Substitutions in an antibody Fv against a HicB-like antitoxin

The target is a HicB-like antitoxin of toxin-antitoxin system domain-containing protein from Acidobacteriota.

Target sequence: MPKAKKTYSYQINVVPEKEGGYTVLVPSLPGCISYGASVEEAAANAREAIELHLENLAAHKEPIPDGNDSVCIFTTLVQVTPSHV

Starting Fv, numbered sequentially along each chain: VH: DVQLQESGPSLVKPSQTLSLTCSVTGDLIRNGNWSWIRKFPGNRLEYMGYVLHNGYIFYNPSLKSRISITRDTSKNQYYLDLNSVTTEDTATYYCANNQNFYWGQGTLVTVSA VL: DIVLTQSPATLSVTPGNSVSLSCRASQSVGRYLHWYQQKSHESPRLLIKAASIRGSGIPSRFSGSGSGTDFTLSINSVETEDFGMYFCQQEFRRQMTFGGGTKLEIK

Co-folded model of the target and the binder:
């Protein structure tokens, strides 16, 4: 087996857009933004965007946030119709 | 080191199209997210739109019918076209990189008859 | 649209004193808020990203705090080079917006 490389984990926030598709924000990587037509495409594009962002930080000698600062979060919308309001 | 440089006319007549170019050195357009931002007299800043690394584009809804952002990865440039300008479009126009927060020096465009 | 309201509009200060600038969002933006400085005839410069992370090369007298809707940029012992405009900007939604700015000027 090849030697294991360090694996980074970053939270992504997948935001549905009113006109269709999904924007992906990366909380621990300000300025890292991505988009896809489906959740699956958006996540795949986000992975590429994150990899490019980390390479950019390294090239500019900026700190790369450690994956231990990330928390896995699933965020969704719940619509409710309260019976007493 | 990454540098962004705006170029284009400094004076545009009303109803014409304002066309600007951002030339990028020190990084590849293909690898980043790139914006157009303008600053009006009175210090109000507006995000006009941006192109993402994968080619997707966002336009500010207030400009949607008039704005076009394109890029040419072979020339390492991206572009702004703003149609049907009025005097209210007079502003300093900046190109910017979203990932590193670098801005071009800005170019003042005056819309005047 | 997420509206960012900066206060005060103008802040006069004697060098050596400390100041705080406010940015309030019309809805929660989490920590997706950035601070920029713009001096006369210059382009904006990133000071603070993600509410509290200083940008590269930014002096430690600059600090940011807050989350959600209320954010503060603090400048300890203001220096003459700090005078100019200060803007906040949110990156929470794809329609990014800026605050109206605070002018920091010498008293």
């Amino acid at each position: 087996m090849p030697k294991a490389k360090k694996t980074y984990s970053y939270q992504i926030n997948v935001v549905p857009e009113k006109e269709g598709g999904y924007t992906v924000l990366v909380p621990s990587l300000p300025g890292c933004i991505s988009y896809g037509a489906s959740v699956e495409e958006a996540a795949a594009n986000a992975r590429e965007a994150i990899e490019l962002h980390l390479e950019n930080l390294a090239a500019h000698k900026e700190p790369i946030p450690d994956g231990n600062d990330s928390v896995c979060i699933f965020t969704t919308l719940v619509q409710v119709t309260p019976s007493h309001v | 080191d990454v540098q962004l440089q705006e170029s284009g006319p400094s004076l545009v007549k009303p109803s014409q199209t304002l066309s600007l170019t951002c030339s990028v050195t020190g990084d590849l357009i293909r690898n980043g997210n790139w914006s157009w931002i303008r600053k009006f007299p009175g210090n109000r800043l507006e995000y006009m739109g941006y192109v993402l690394h994968n080619g997707y584009i966002f336009y500010n809804p207030s400009l949607k019918s008039r704005i076009s952002i394109t890029r040419d990865t072979s020339k390492n440039q991206y572009y702004l076209d703003l149609n049907s300008v009025t005097t209210e479009d007079t502003a300093t126009y900046y190109c910017a990189n979203n990932q590193n927060f670098y801005w071009g020096q800005g170019t003042l465009v005056t819309v005047s008859a | 649209d997420i509206v960012l309201t900066q206060s005060p509009a103008t802040l006069s200060v004697t060098p050596g004193n400390s100041v705080s600038l406010s940015c309030r969002a019309s809805q929660s933006v989490g920590r997706y808020l950035h601070w920029y400085q713009q001096k006369s005839h210059e382009s904006p410069r990133l000071l603070i990203k993600a509410a509290s992370i200083r940008g590269s090369g930014i002096p430690s007298r600059f600090s940011g705090s807050g989350s959600g809707t209320d954010f503060t940029l603090s400048i300890n012992s203001v220096e003459t080079e700090d005078f100019g405009m200060y803007f906040c900007q949110q990156e929470f939604r794809r329609q990014m917006t800026f605050g109206g700015g605070t002018k920091l000027e010498i008293k």

All structures and outcomes here are computed predictions, untested by experiment.

1. The first design changes light-chain alanine 50 to tyrosine and arginine 94 to serine. Ala50 grazes target Pro30, and Arg94 forms a salt bridge with target Glu17. In this variant, the predicted hold on the target is weaker, so the starting Fv remains the baseline. No reliable pose emerges; crowding or lost charge pairing could be responsible.

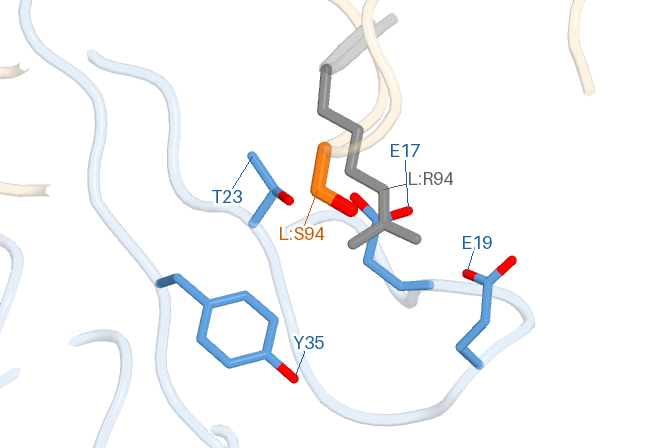
Light-chain arginine 94 (gray) to serine (orange), with target Glu17, Glu19, Thr23 and Tyr35 in blue. Throughout, dashed lines are the polar contacts of just the one model drawn; the text goes by what most predictions agree on, which may be fewer bonds.

2. Heavy-chain glycine 32 to leucine adds a side chain where there is no lasting contact. In predicted binding, this design is superior and becomes the baseline. Leu32 rests against target Asn56, and heavy-chain Asp27 gains a hydrogen bond to target His60. Leucine probably fills a gap and steadies CDR-H1.

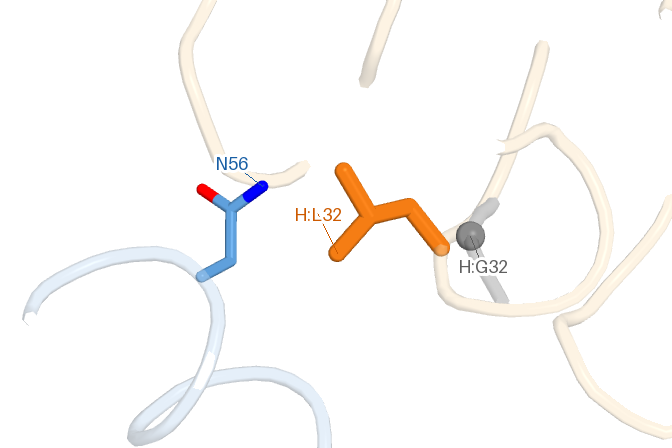
Heavy-chain glycine 32 to leucine, beside target Asn56.

3. Heavy-chain arginine 30 to glycine accompanies light-chain arginine 94 to threonine. Arg30 brushes target Leu52, while Arg94 engages target Glu17, Glu19 and Tyr35. The model expects binding to fall. Gly30 stays marginal and Thr94 reaches only target Thr23, suggesting a cost to leaving the acidic patch unpaired, though neither substitution is isolated.

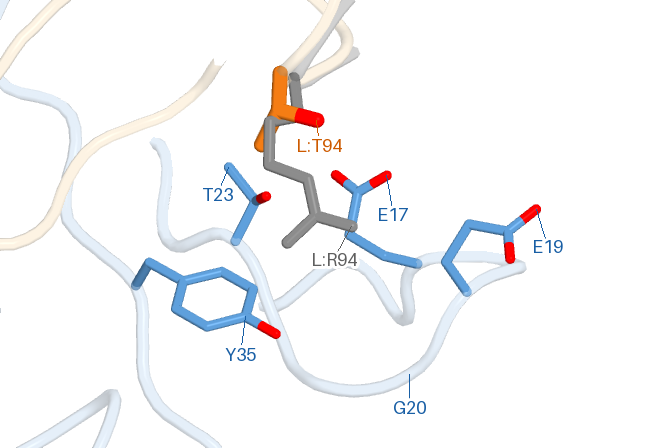
Light-chain arginine 94 to threonine, near target Glu17, Glu19, Thr23 and Tyr35.

4. Heavy-chain leucine 52 to aspartate replaces a CDR-H2 residue lying against target Ser34. The modelled hold on the target is much weaker. The Fv cannot be placed reliably, plausibly because burying a charge against this strand is costly.

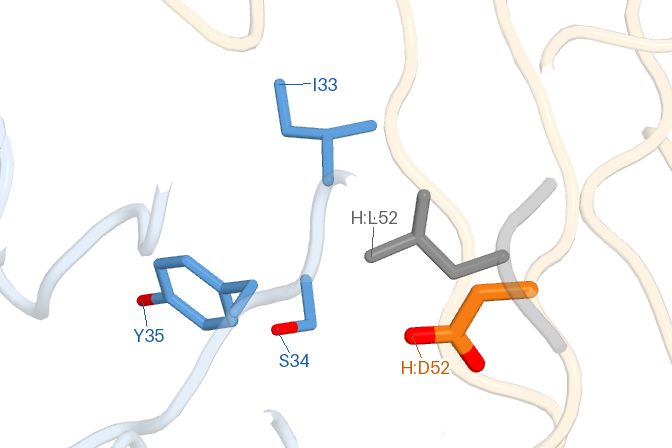
Heavy-chain leucine 52 to aspartate, with target Ile33, Ser34 and Tyr35.

5. This design changes heavy-chain aspartate 27 to glutamate and histidine 53 to serine. Asp27 hydrogen-bonds to target Asn56 and His60; the binder's histidine bonds to target Ser34 and covers target Glu48, Ala49 and Leu52. Predicted binding is inferior to the baseline. Glu27 keeps only the Asn56 bond, and serine seems too small to cover the helix.

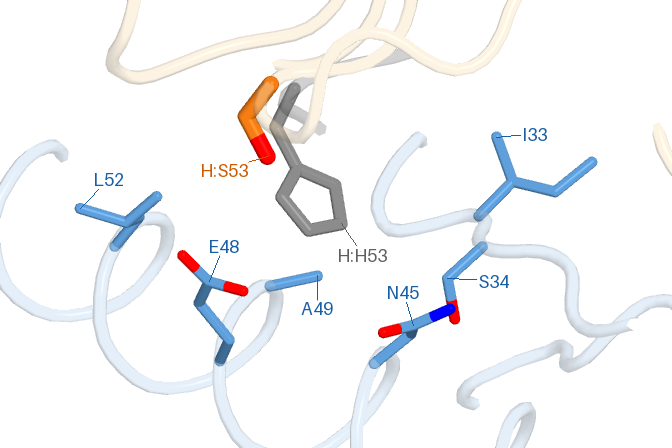
Heavy-chain histidine 53 to serine, facing target Ser34, Glu48, Ala49 and Leu52.

6. Heavy-chain asparagine 54 to tryptophan comes with heavy-chain phenylalanine 101 to tyrosine. Asn54 skims target Ser34, Tyr35 and Asn45; Phe101 sits on target Pro30. The model expects binding to fall sharply. Trp54 meets Tyr35 and Asn45, while Tyr101 trades proline packing for a bond to the target Gly31 backbone. Heavy-chain Asn33 loses its bond to target Ile33, so the added bulk may displace neighbours.

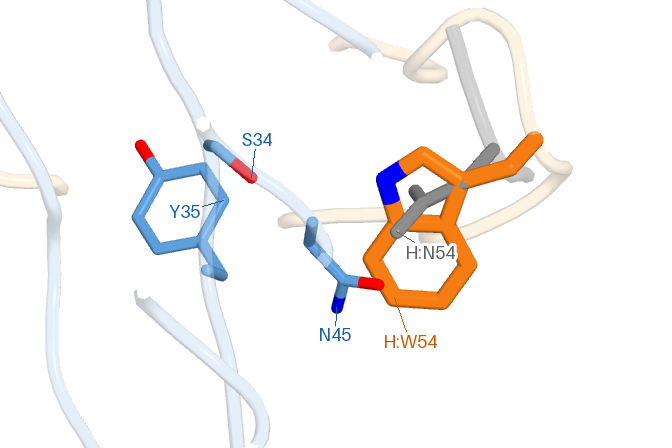
Heavy-chain asparagine 54 to tryptophan, near target Ser34, Tyr35 and Asn45.

7. Heavy-chain asparagine 54 to threonine is paired with light-chain tyrosine 32 to arginine. Asn54 makes only glancing contacts; Tyr32 bonds to target Asn13 and lies on target Leu25 and Pro27. The predicted hold is stronger, and both substitutions enter the baseline. Thr54 packs against target Asn45, Arg32 bonds to the backbone of target Val26 and Pro27, and heavy-chain Tyr50 and Leu52 settle onto target Ile33. A closer CDR-H2 fit may contribute, but either substitution could be responsible.

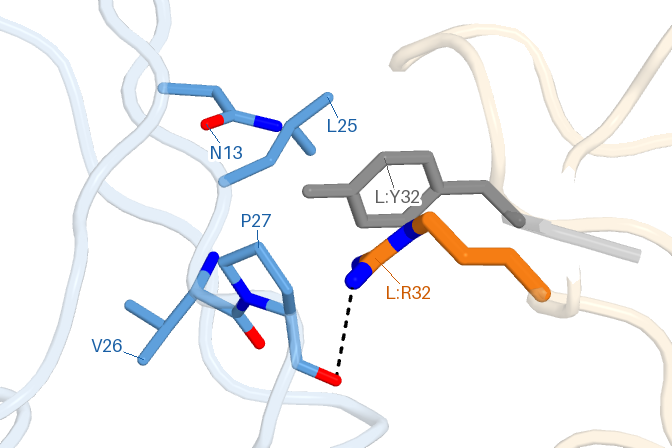
Light-chain tyrosine 32 to arginine, with target Asn13, Leu25, Val26 and Pro27.

8. Heavy-chain glutamine 99 to asparagine shortens a CDR-H3 residue touching target Gly31 and His53. Computed binding is on par with the baseline, which stands. Asn99 gains a hydrogen bond to that histidine but leaves Gly31, apparently an even trade.

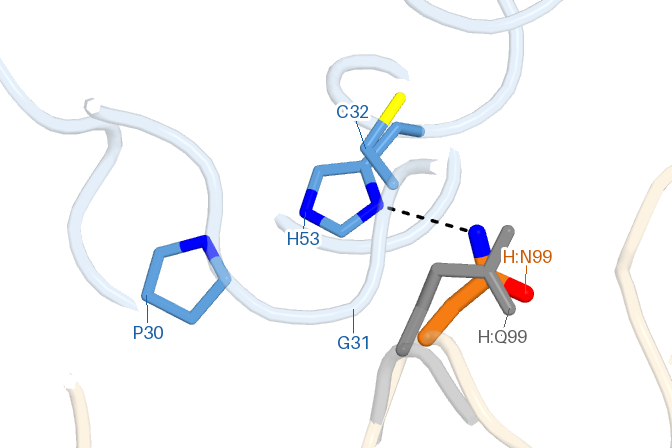
Heavy-chain glutamine 99 to asparagine, beside target Gly31 and His53.

9. Heavy-chain glutamine 99 to asparagine now joins light-chain arginine 32 to tyrosine. Gln99 touches target Gly31 and His53; Arg32 bonds to target Val26 and Pro27. The model expects binding to hold, and the baseline stays. Asn99 behaves as before, and Tyr32 recovers its original contacts. Comparison with design 8 suggests that tyrosine and arginine serve about equally here.

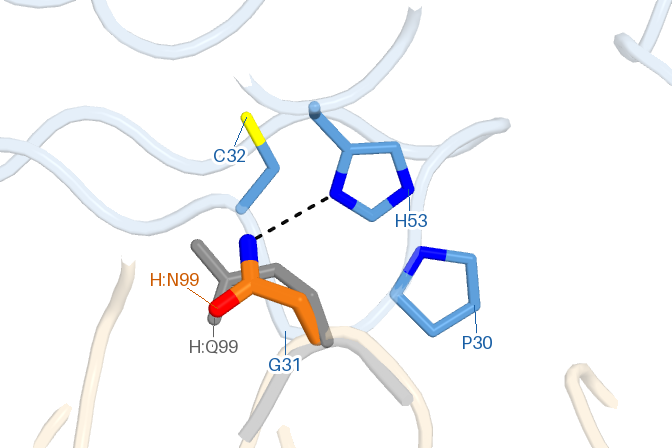
Heavy-chain glutamine 99 to asparagine, among target Pro30, Gly31, Cys32 and His53.

10. This design changes heavy-chain aspartate 27 to tyrosine and tyrosine 56 to leucine. Asp27 bonds to target Asn56 and His60, and Tyr56 leans on target Tyr35. The predicted hold is much weaker. Leu56 still reaches Tyr35, while Tyr27 merely rests against Asn56. Lost hydrogen bonds and looser CDR-H2 packing on target Ile33 and Ser34 may both matter.

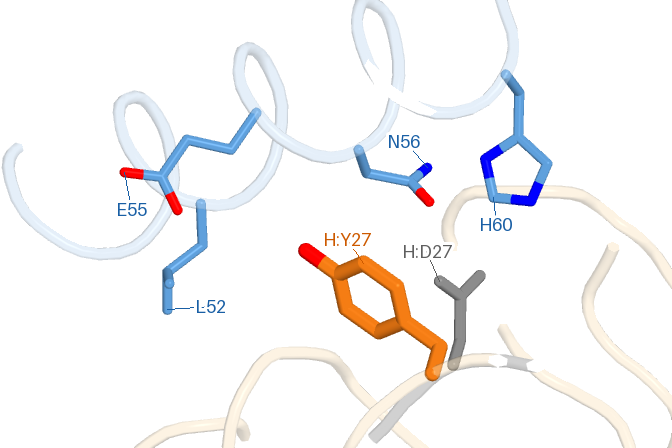
Heavy-chain aspartate 27 to tyrosine, near target Asn56 and His60.

11. Heavy-chain aspartate 27 to lysine reverses the charge facing target Asn56 and His60. In modelled binding, the design is inferior to the baseline. Lys27 bonds to Asn56 but only packs against His60, suggesting that this histidine prefers a short hydrogen-bond acceptor.

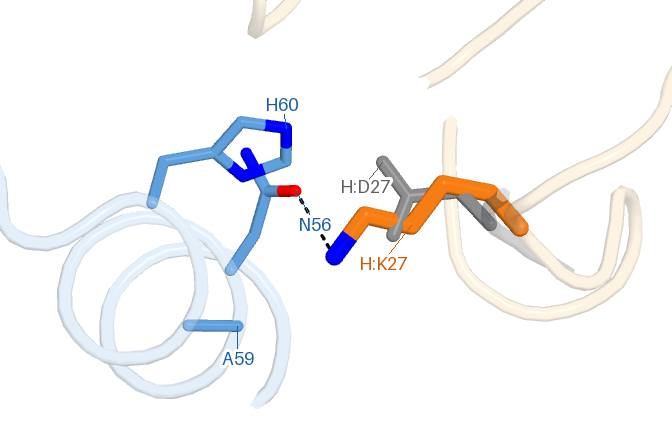
Heavy-chain aspartate 27 to lysine, with target Asn56, Ala59 and His60.

12. Heavy-chain tyrosine 56 to asparagine accompanies light-chain arginine 94 to isoleucine. Tyr56 contacts target Tyr35, and Arg94 forms salt bridges with target Glu17 and Glu19. The model expects binding to fall. The asparagine finds no stable partner. Ile94 touches Glu17 and Tyr35 and bonds through its backbone to target Glu17 and Thr23, which probably cannot offset the lost charge and aromatic packing.

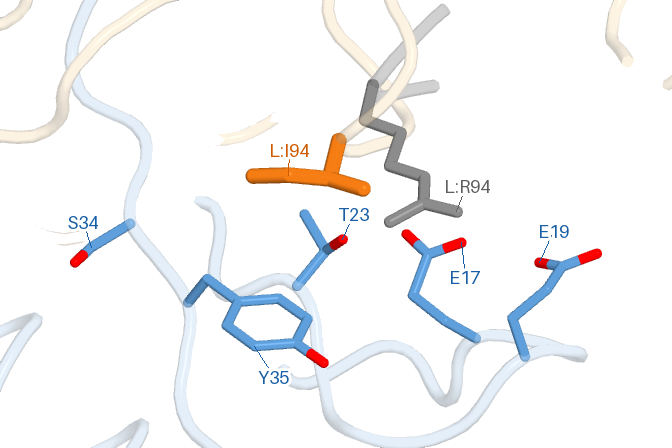
Light-chain arginine 94 to isoleucine, near target Glu17, Glu19, Thr23 and Tyr35.

13. This design changes heavy-chain asparagine 33 to leucine and histidine 53 to phenylalanine. The old residues hydrogen-bond to the target's Ile33 backbone and Glu48, respectively. The computed hold is much weaker. Both replacements touch those partners, but their nonpolar side chains cannot hydrogen-bond, likely leaving buried polar groups unsatisfied.

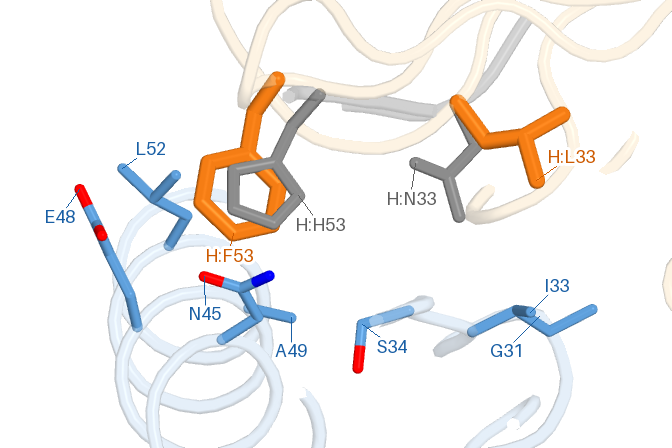
Heavy-chain histidine 53 to phenylalanine and asparagine 33 to leucine, with target Ile33, Glu48, Ala49 and Leu52.

14. Heavy-chain glutamine 99 to threonine comes with light-chain arginine 94 to histidine. Gln99 meets target Gly31 and His53; Arg94 pairs with target Glu17 and Glu19. Predicted binding is inferior to the baseline. Thr99 contacts target His53 and Asn56, while His94 touches Glu17 and bonds to target Thr23. The mostly neutral histidine forms no salt bridge, a plausible part of the cost.

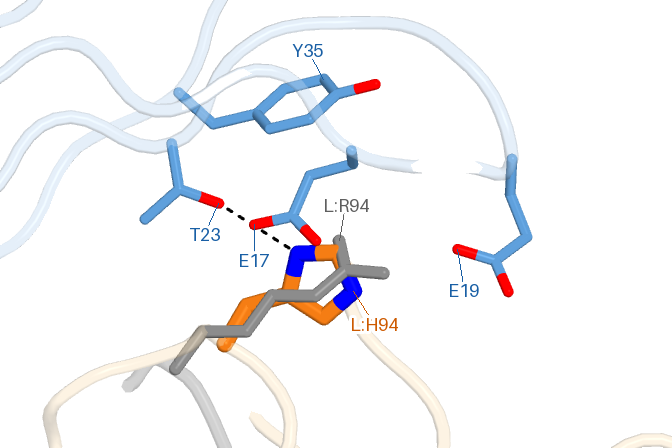
Light-chain arginine 94 to histidine, beside target Glu17, Glu19 and Thr23.

15. Heavy-chain threonine 54 to glycine removes the side chain resting on target Asn45. The model expects binding to fall. Gly54 makes no lasting contact, and heavy-chain Leu52 leaves target Tyr35, so threonine probably also braces its loop.

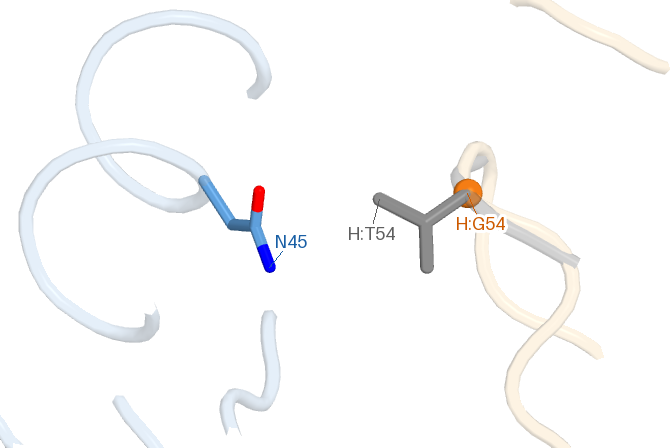
Heavy-chain threonine 54 to glycine, beside target Asn45.

16. Heavy-chain asparagine 100 to threonine joins light-chain arginine 32 to tyrosine. Asn100 bonds to target Asn56, and Arg32 to target Val26 and Pro27. The predicted hold is stronger, making this the baseline. Thr100 only grazes Asn56, Tyr32 regains target Asn13 and Pro27, and heavy-chain Gln99 adds packing on target Cys32 and a bond to target His53. Since the tyrosine looks neutral in design 9, threonine may help by repositioning CDR-H3, though it is not tested alone.

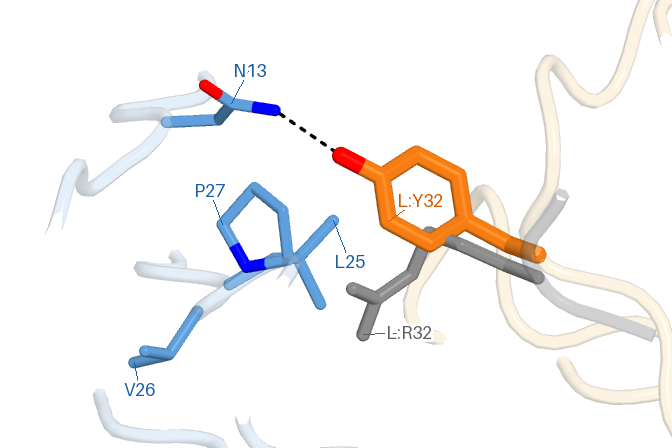
Light-chain arginine 32 to tyrosine, with target Asn13, Leu25, Val26 and Pro27.

17. Light-chain arginine 31 to glutamine alters a CDR-L1 residue without a stable target partner. Predicted binding is on par with the baseline, which is kept. Glutamine also finds no partner, probably explaining the indifference.

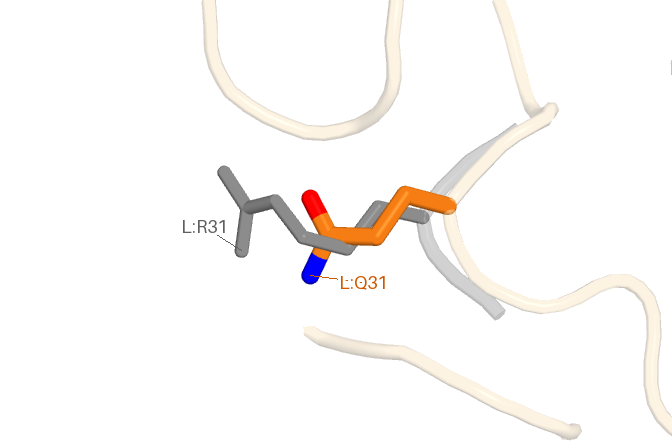
Light-chain arginine 31 to glutamine, with no target residue close enough to draw.

18. Heavy-chain isoleucine 29 to valine accompanies light-chain phenylalanine 92 to leucine. Ile29 has no lasting contact, and Phe92 brushes target Leu25. The model expects binding to hold, and neither substitution is kept. The replacements are just as peripheral, so the interface likely changes little.

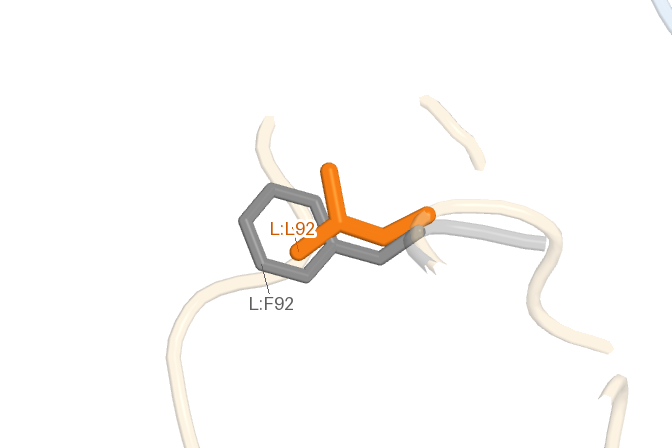
Light-chain phenylalanine 92 to leucine, with no target residue close enough to draw.

Design 16 is the best overall, with a confidently modelled interface and far better predicted binding than the start. It carries heavy-chain Leu32, Thr54 and Thr100 with the original light chain.

Final sequence: VH: DVQLQESGPSLVKPSQTLSLTCSVTGDLIRNLNWSWIRKFPGNRLEYMGYVLHTGYIFYNPSLKSRISITRDTSKNQYYLDLNSVTTEDTATYYCANNQTFYWGQGTLVTVSA VL: DIVLTQSPATLSVTPGNSVSLSCRASQSVGRYLHWYQQKSHESPRLLIKAASIRGSGIPSRFSGSGSGTDFTLSINSVETEDFGMYFCQQEFRRQMTFGGGTKLEIK

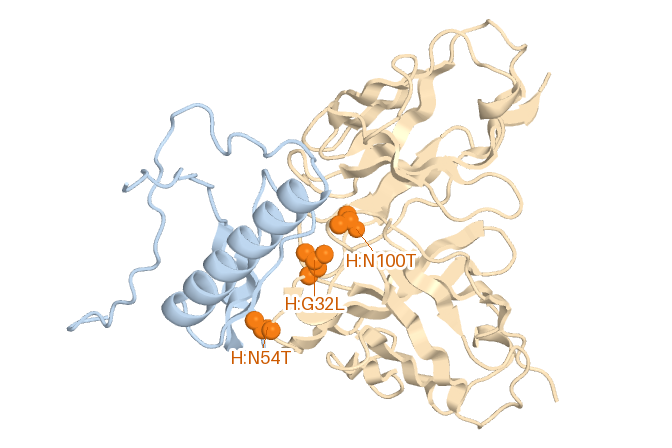
The final complex, with the target pale blue, the binder pale orange and side chains differing from the start as orange spheres.

Along the target's helix, the predictions favor a short acid at heavy-chain 27, leucine at 32, a ring that can hydrogen-bond at 53 and a compact threonine at 54. Against target Ile33 to Tyr35, they favor polar heavy-chain Asn33 for the backbone, with hydrophobic Leu52 and aromatic Tyr56 for packing. In CDR-H3, they favor heavy-chain Phe101 on target Pro30, an amide at 99 and, tentatively, threonine at 100. Light-chain 94 appears to need a positive charge for target Glu17 and Glu19, while light-chain 32 accepts tyrosine or arginine.

Several of these preferences rest on paired substitutions. With that caution, the predictions argue against an acid at heavy-chain 52, glycine or great bulk at heavy-chain 54, neutralizing light-chain 94, and replacing the hydrogen bonds of heavy-chain 27, 33 or 53 with packing alone.